An acidic loop beside a patch of helical, partly nonpolar surface poses a mixed chemical problem. A binder has to replace the water around the carboxylates and backbone groups it covers while also fitting against leucine and proline side chains. The site here belongs to a helix-hairpin-helix domain-containing protein from Actinomycetes, possibly represented by just one domain, and the binder is a nanobody (VHH). All structures are computer models, so every effect on binding is a prediction and not a measurement.

Target sequence: MSAGARCLGRSLSAMSTTNDAGPVFDGVKIGRPATGALLAAGYRTLPDLPDDLDALLRLHGVGPKAVGLLHEALSSAP

Starting nanobody: QVQLQESGGGVVGPGGSLRLACAFSGRTDYLRAFAWFRQTPGEERDFVAAITWKSGKTSYGDFVEGRFTITRDNAKNTVNLQMNFLKPEDTADYYCAAGVTSSSRDNYDYWGQGTQVTVSS

Modelled complex:
């Protein structure tokens, strides 16, 4: 699957809802819906995330579990 | 992994001004929430001011009443507290604190050692 040739088969008749980048965001396994939502919102790495991680909950596909995993990763990063 | 160092404390007369600085080093690119707290002997630590790193949103304790201003300098990795119209009741140890998200109101993971501010009568 590539961004330039991507066919969103399930959503071909509907608007694209996510980028298909798999379930891992910058090394953190937050799941495919959350990863896609973050990428679509313009976040590519942990340092790109906003000051208030709870703001991410407004993104469709990002739930409390995903935010918690991101928080844990930021707090534990070397 | 993160070190915070306060500076700028000292002795000043009532109505005077001081500028505190907090320099942070180490793993700093994940820090997003910064605050100043103060503590007097025998009392709990009081919230003074906070600032978010990217957006620069600020908040202040009620006792500040517009007299203090928190700012950040992203290029120098510093957060500053300008304190004006100081009163004897502002006498305290002032601490800088930092955390990885502004969503945790009382969860600052990193703390400095403090700098004494004394407003002499």
């Amino acid at each position: 699957m590539s961004a330039g040739a991507r066919c969103l088969g399930r959503s071909l008749s509907a608007m694209s809802t996510t980028n298909d980048a798999g379930p891992v965001f910058d090394g953190v396994k937050i799941g495919r819906p959350a990863t896609g939502a973050l990428l679509a919102a313009g976040y590519r790495t942990l340092p790109d995330l906003p000051d208030d991680l709870d703001a991410l909950l407004r993104l469709h596909g990002v739930g409390p579990k995903a935010v918690g995993l991101l928080h844990e990763a930021l707090s534990s990063a070397p | 992994q993160v070190q915070l160092q306060e500076s700028g404390g000292g002795v000043v007369g009532p109505g005077g001004s001081l500028r505190l600085a907090c320099a942070f080093s180490g793993r700093t690119d994940y820090l997003r929430a910064f605050a100043w707290f103060r503590q007097t002997p025998g009392e709990e630590r009081d919230f003074v001011a906070a600032i978010t790193w990217k957006s620069g949103k600020t908040s202040y304790g009620d006792f500040v009443e517009g007299r203090f201003t928190i700012t950040r300098d992203n290029a120098k990795n510093t957060v500053n507290l300008q304190m004006n119209f100081l009163k004897p009741e502002d006498t305290a140890d002032y601490y800088c604190a930092a955390g990885v998200t502004s969503s945790s109101r009382d969860n600052y993971d990193y703390w400095g050692q403090g700098t004494q501010v004394t407003v002499s009568s």

Numbering runs sequentially along each chain and follows no antibody scheme. At the start, the nanobody's three binding loops converge on target Asp51. CDR1 also reaches target Pro47 and the C-terminal end, while CDR3 lies against target Leu53, Asp54 and the helix bearing His71, Leu74 and Ser75. Each variant is made from the current lead, initially the starting nanobody, and compared with it.

## S103A

S103A in CDR3 scores below the starting design. Binder Ser103 rests against target Asp54, and alanine does the same. The contacts do not explain the drop, though a hydroxyl may suit this acidic neighborhood better than a bare methyl group.

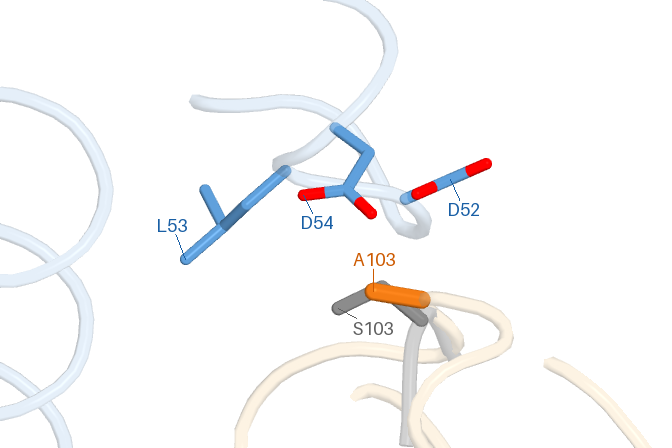
S103A is shown with the old side chain in gray, the new one in orange, and target Asp52, Leu53 and Asp54 in blue. In every panel, a dashed line is a polar contact in that particular model; some don't hold up in repeat predictions, and the text doesn't count them.

## S103H

S103H is disfavored by the calculation. Histidine keeps the contact with target Asp54 and extends to target His71, but in CDR2, binder Thr52 loses its hydrogen bond to target Asp51. Accommodating the ring may shift the nanobody enough to disturb another loop. Serine stays.

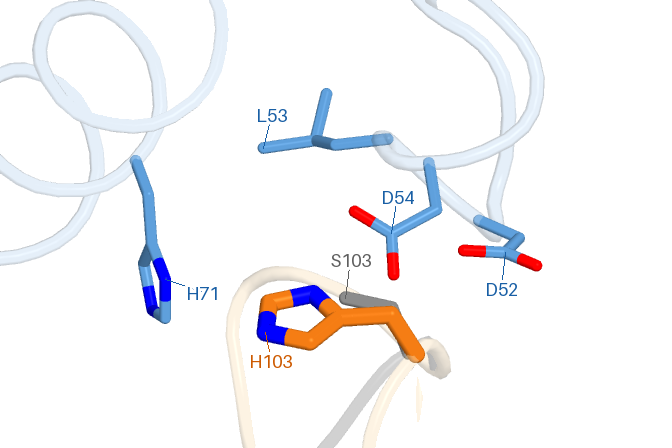
S103H is shown with target Asp52, Leu53, Asp54 and His71.

## W53Y

With W53Y in CDR2, the nanobody is expected to be a stronger binder, and this variant becomes the current lead. Both tryptophan and tyrosine only graze target Asp51. The new contacts appear elsewhere, as binder Asp109 hydrogen-bonds to target His71 and settles against target Ser75. The benefit may therefore be indirect, arising from a small adjustment in how the nanobody sits.

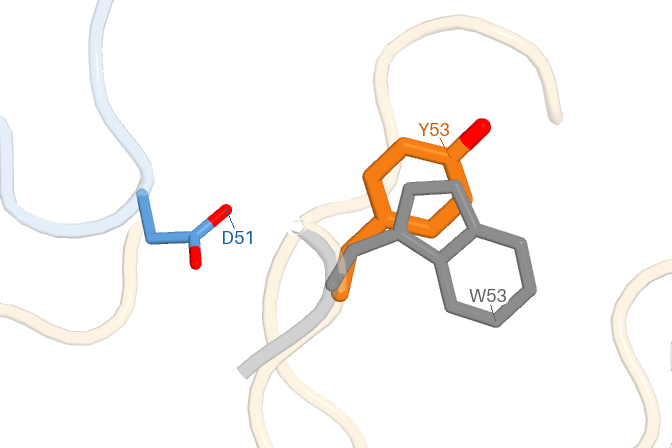
W53Y is shown beside target Asp51.

## Y53D

Y53D scores about level with the current lead, so Tyr53 is kept. Aspartate puts a negative charge near target Asp51. Binder Thr101 also loses contact with target His71, and binder Ser102 loses its hydrogen bond to the backbone of target Asp52. These changes look unfavorable and leave the neutral outcome unexplained.

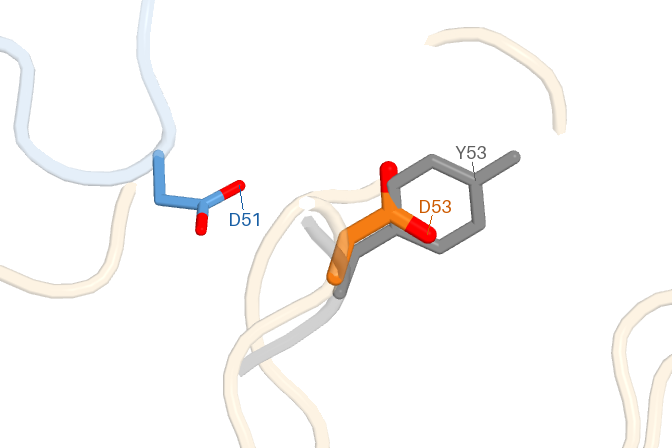
Y53D is shown beside target Asp51.

## S102P

S102P in CDR3 is strongly disfavored by the calculation. Binder Ser102 makes a backbone-to-backbone hydrogen bond with target Asp51, and its hydroxyl bonds to the backbone of target Asp51 and Asp52. Proline has neither an amide hydrogen nor a hydroxyl, and it restricts the shape of the loop. The variant cannot be placed reliably on the target, so disruption of this network is a likely cause but remains an inference.

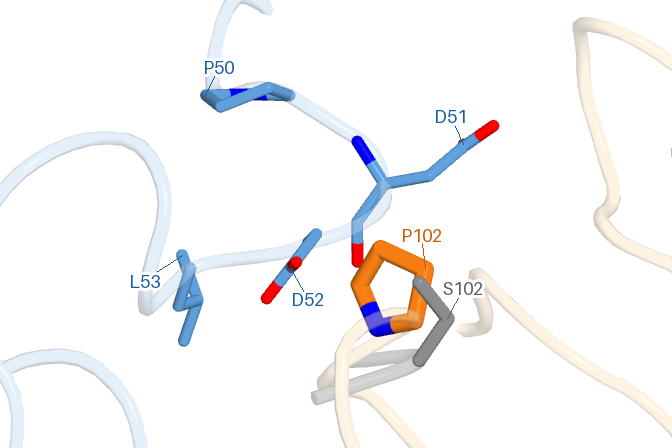
The S102P variant is laid onto the earlier design's pose, with target Pro50, Asp51, Asp52 and Leu53.

## S103Y

The S103Y variant is expected to be a weaker binder. Where serine touches only target Asp54, tyrosine also lies against target Leu53 and His71 and hydrogen-bonds to the latter. However, binder Thr101 loses contact with target His71, binder Ser102 loses its bond to the backbone of target Asp52, and binder Asp109 parts from target Ser75. As with histidine, a large ring here seems to gain contacts at the expense of other residues.

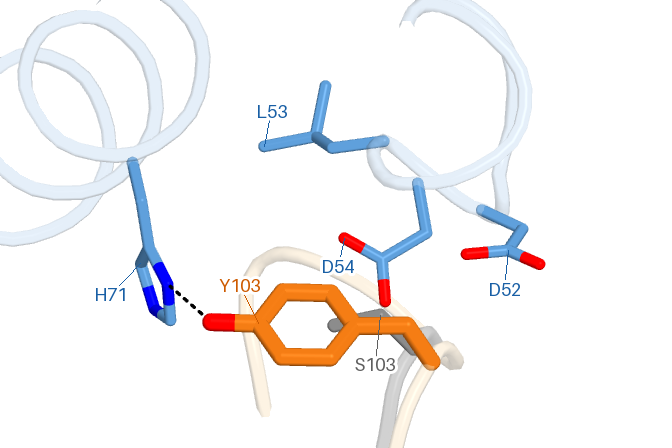
S103Y is shown among target Asp52, Leu53, Asp54 and His71.

## R32N

R32N in CDR1 scores far below the current lead. Binder Arg32 hydrogen-bonds to the backbone of target Pro47 and lies against target Asp51, bringing positive charge to an acidic surface. Asparagine is neutral and probably too short to span that gap. The modeled complex is too uncertain to show what it does instead.

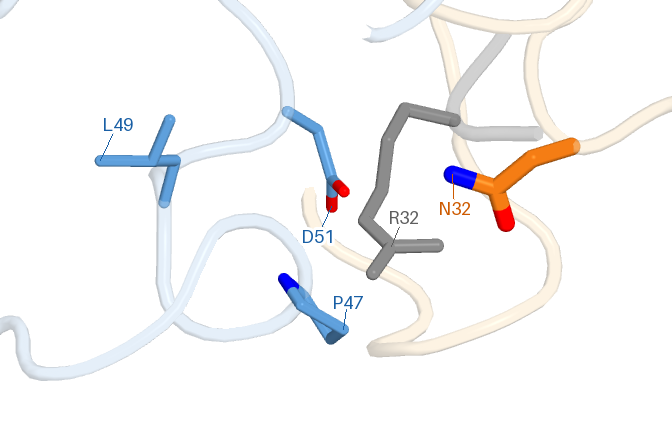
R32N is shown with target Pro47, Leu49 and Asp51.

## V100T

V100T in CDR3 is expected to give a much weaker binder. Binder Val100 nestles against target His71, Leu74 and Ser75, whereas the variant finds no dependable binding orientation. Threonine has nearly the shape of valine, with a hydroxyl in place of one methyl group. This points to polarity as the problem, since burying a hydroxyl without a hydrogen-bond partner is costly.

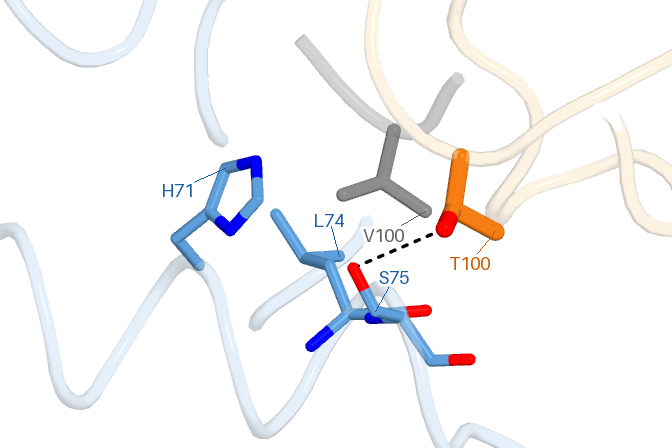
V100T is shown against target His71, Leu74 and Ser75.

## T101Y

The calculation heavily disfavors T101Y in CDR3. Binder Thr101 hydrogen-bonds to the backbone of target Asp51 and Leu53 while touching target Leu53 and His71. Tyrosine also has a hydroxyl, but carries it much farther out on a bulky ring. It probably cannot fit the space or reproduce those bonds, although there is no trustworthy structure of the variant complex to check.

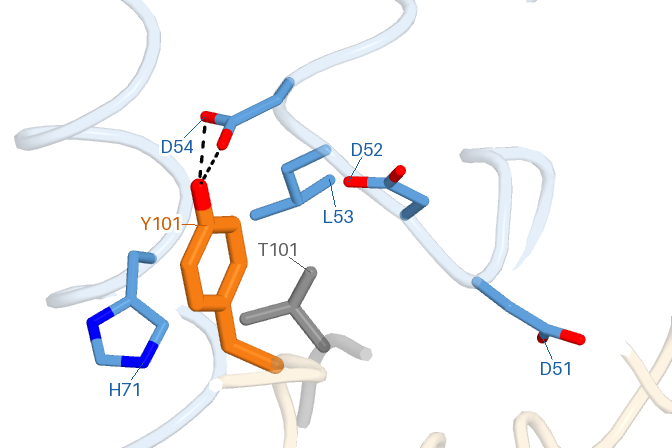
T101Y is shown with target Asp51, Asp52, Leu53, Asp54 and His71.

## V100L

V100L scores far below the current lead. Leucine meets target His71, Leu74 and Ser75 just as valine does, but binder Asp109 loses contact with target Ser75, and binder Tyr110 loses a hydrogen bond to that residue's backbone. The longer side chain may push this part of CDR3 off the helix. Nonpolar character alone appears insufficient here.

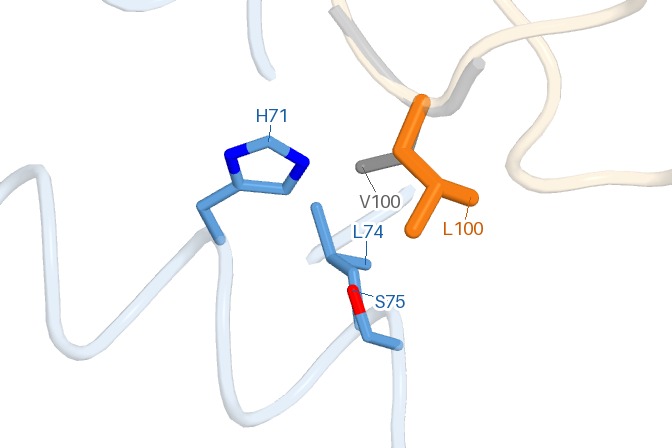
V100L is shown against target His71, Leu74 and Ser75.

## V100K

The V100K variant is expected to be a far weaker binder, and its position on the target is unresolved. Lysine brings both length and charge to the spot where valine meets target Leu74 and its helical neighbors. Together, the threonine, leucine and lysine results suggest that this position needs to be both compact and nonpolar.

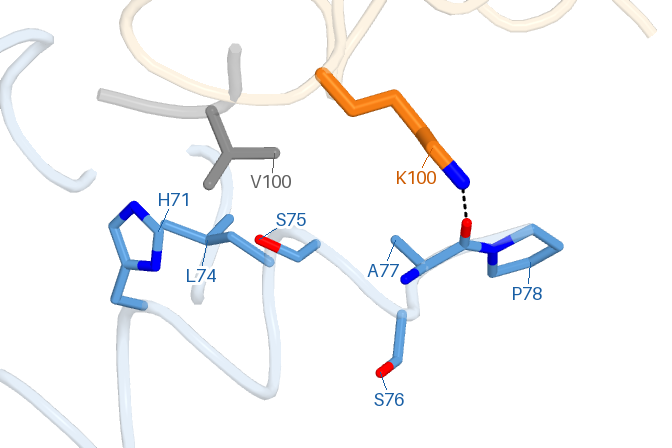
V100K is shown with target His71, Leu74, Ser75, Ser76, Ala77 and Pro78.

## D106Y

D106Y in CDR3 is favored by the calculation and joins W53Y in the current lead. Binder Asp106 has no persistent contact with the target, whereas tyrosine lies against target His71. Nearby, target Asp54 gains a hydrogen bond from binder Ser103 and a salt bridge with binder Arg105, which now rests against it. In exchange, target His71 loses its contacts with binder Thr101 and Asp109, and the latter also leaves target Ser75. The gain could come from the ring, from removing a negative charge near an acidic surface, or from the rearranged loop, and this variant cannot separate them.

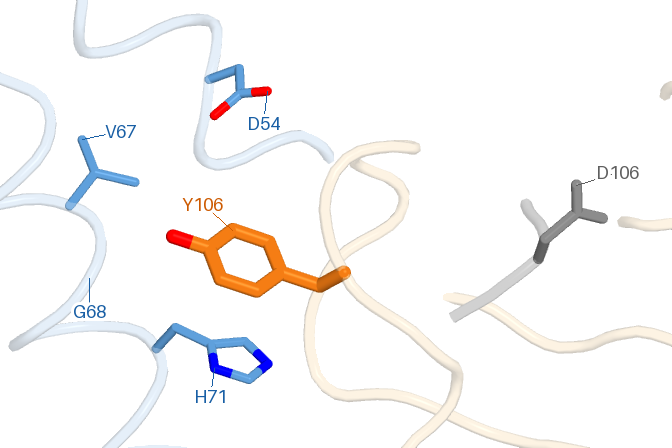
D106Y is shown with the old binder laid onto the new pose, beside target Asp54, Val67, Gly68 and His71.

## Y30S

Y30S in CDR1 scores below the current lead. The ring of binder Tyr30 covers a nonpolar patch formed by target Pro47, Leu74 and Ala77, while serine hardly reaches even Leu74. Leaving that patch uncovered is the likely cost, and tyrosine is retained.

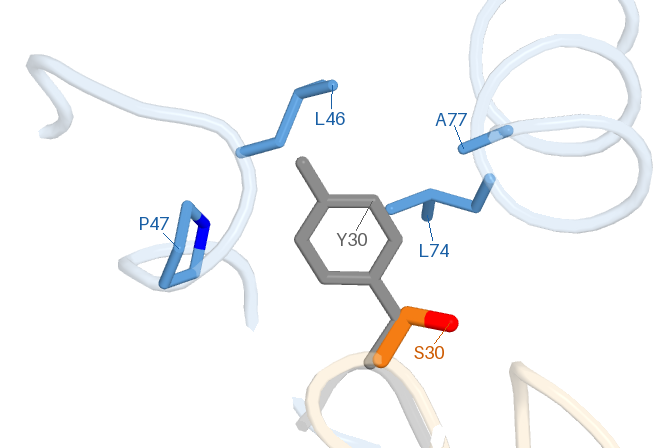
Y30S is shown with target Leu46, Pro47, Leu74 and Ala77.

## S55R

S55R in CDR2 leaves predicted binding about unchanged and is not carried forward. Binder Ser55 hydrogen-bonds to target Asp51 through both its backbone and its hydroxyl. Arginine keeps only the backbone bond and forms no salt bridge despite its charge. Either the hydroxyl contributes little or general electrostatic attraction offsets its loss.

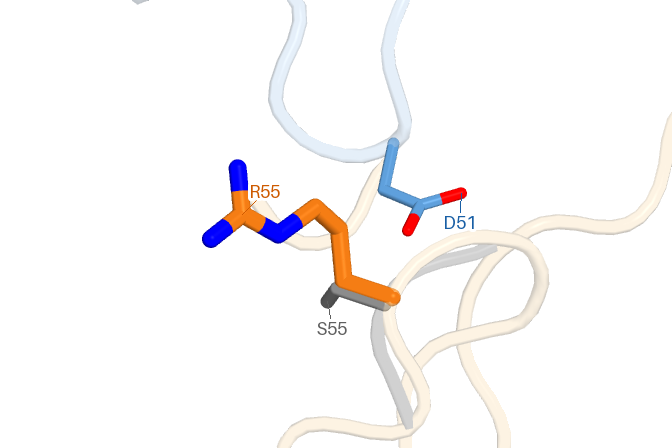
S55R is shown beside target Asp51.

## S102G

With S102G, the nanobody is expected to be a weaker binder. Glycine preserves the backbone-to-backbone bond with target Asp51 but gives up the hydroxyl's bonds to the backbone of target Asp51 and Asp52. At target Ala77, contact passes from binder Tyr30 to binder Arg27. The penalty is milder than with proline, which suggests that both the backbone and the side chain of serine contribute. Added flexibility may also count against glycine.

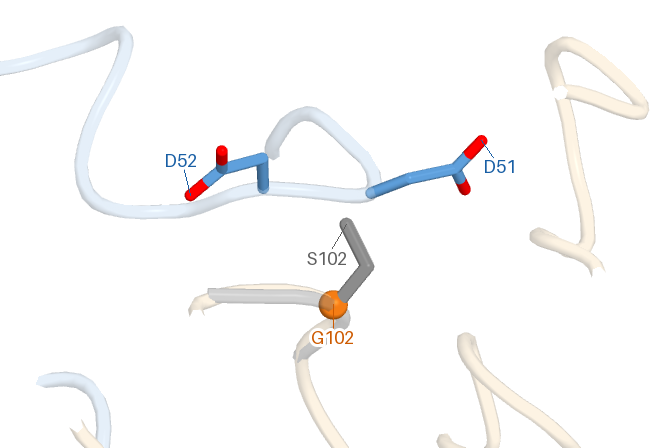
S102G is shown with target Asp51 and Asp52.

## Y106F

Y106F is neither favored nor disfavored by the calculation, so Tyr106 stays. Phenylalanine keeps the contact with target His71 and adds target Val67 and Gly68, while binder Asp109 regains its hydrogen bond to target His71. These additions bring no net gain, but the result suggests that the tyrosine hydroxyl is dispensable.

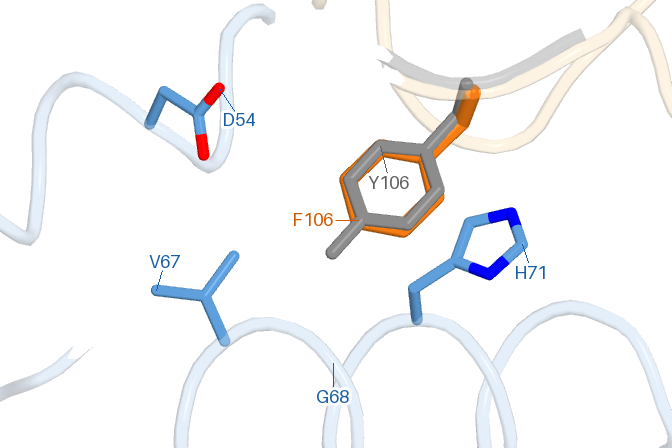
Y106F is shown among target Asp54, Val67, Gly68 and His71.

## R27F

R27F in CDR1 scores above the current lead and is carried forward with W53Y/D106Y. Binder Arg27, which initially bonds to the backbone of target Leu74 and Ala77, by this stage touches the terminal target Pro78 and hydrogen-bonds to its backbone. Phenylalanine instead rests on target Ala77, and binder Ser102 gains close contact with target Asp51. A nonpolar contact may be worth more here than an exposed hydrogen bond to a chain end that is probably mobile.

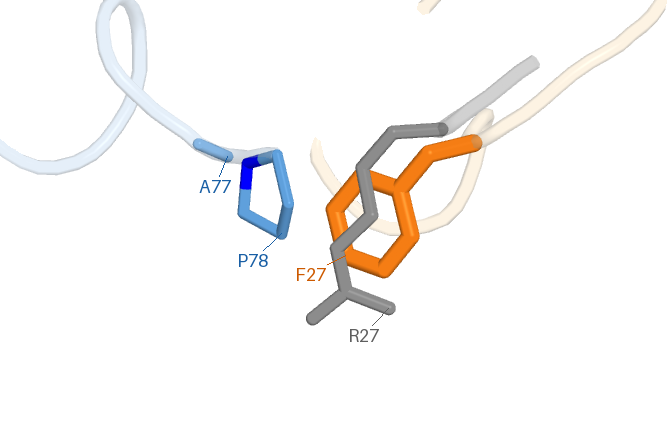
R27F is shown beside target Ala77 and Pro78.

## S55A

S55A scores about the same as the current lead, which keeps serine. Alanine retains the backbone hydrogen bond to target Asp51 but loses the side-chain one, and binder Ser102 sits less snugly against that aspartate. Because alanine has no charge to offer in compensation, this result and S55R together suggest that the hydroxyl adds little.

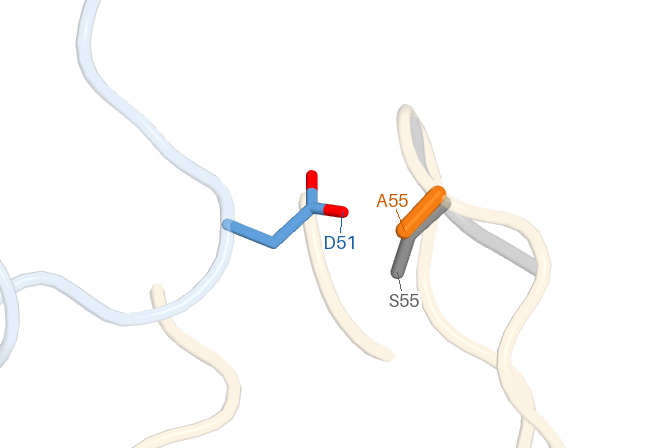
S55A is shown beside target Asp51.

## S103E

S103E is disfavored by the calculation. In the current lead, binder Ser103 hydrogen-bonds to target Asp54. Glutamate still touches that residue but loses the bond and brings a negative charge close to target Asp52 and Asp54, making repulsion a likely cause. With alanine, histidine and tyrosine also scoring below serine, the position appears to prefer a small, neutral, polar side chain.

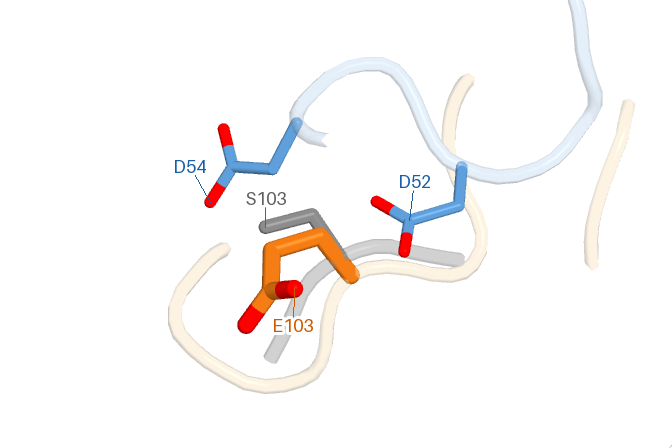
S103E is shown with target Asp52 and Asp54.

## The resulting design

The best design overall is R27F/W53Y/D106Y, which is expected to be a much stronger binder than the starting nanobody. Its interface is modeled with confidence.

Final nanobody: QVQLQESGGGVVGPGGSLRLACAFSGFTDYLRAFAWFRQTPGEERDFVAAITYKSGKTSYGDFVEGRFTITRDNAKNTVNLQMNFLKPEDTADYYCAAGVTSSSRYNYDYWGQGTQVTVSS

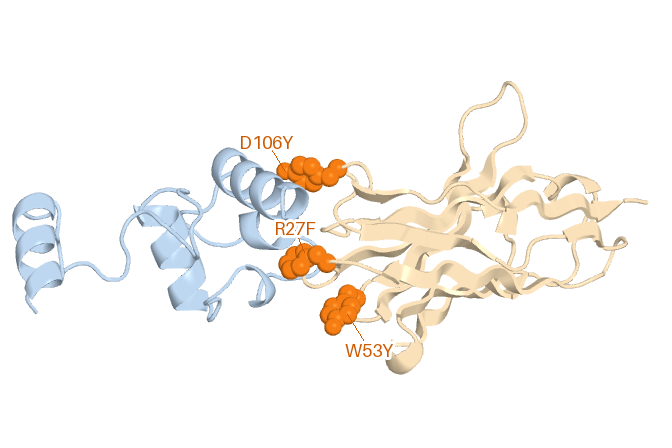
The whole final complex is shown with the target in pale blue, the binder in pale orange and the R27F/W53Y/D106Y side chains as orange spheres.

## What this target wants

The predictions favor a binder that surrounds target Asp51 and the neighboring backbone with hydrogen bonds. On the binder, that calls for the long, positive Arg32 and the short hydroxyl-bearing Thr101 and Ser102. Binder Thr52 and Lys54 belong to the same network, though no variant tests them, while binder position 55 keeps its backbone bond with either alanine or arginine. Beside target Asp54, serine is the preferred residue at binder position 103, and binder Arg105 supplies a modeled salt bridge.

Along the target's helices and C-terminal end, the predictions favor well-fitted nonpolar surface: compact valine at binder position 100 and aromatic rings at 27, 30 and 106, where the last can be tyrosine or phenylalanine. At binder position 53, tyrosine scores above tryptophan, but aspartate does about as well as tyrosine, so a ring seems unnecessary.

The largest predicted penalties come from a polar or longer side chain at binder position 100, a bulky ring at 101, proline at 102 and asparagine in place of Arg32. The calculation also argues against shrinking Tyr30, removing the hydroxyl at 102 or 103, and putting a ring or a negative charge at 103.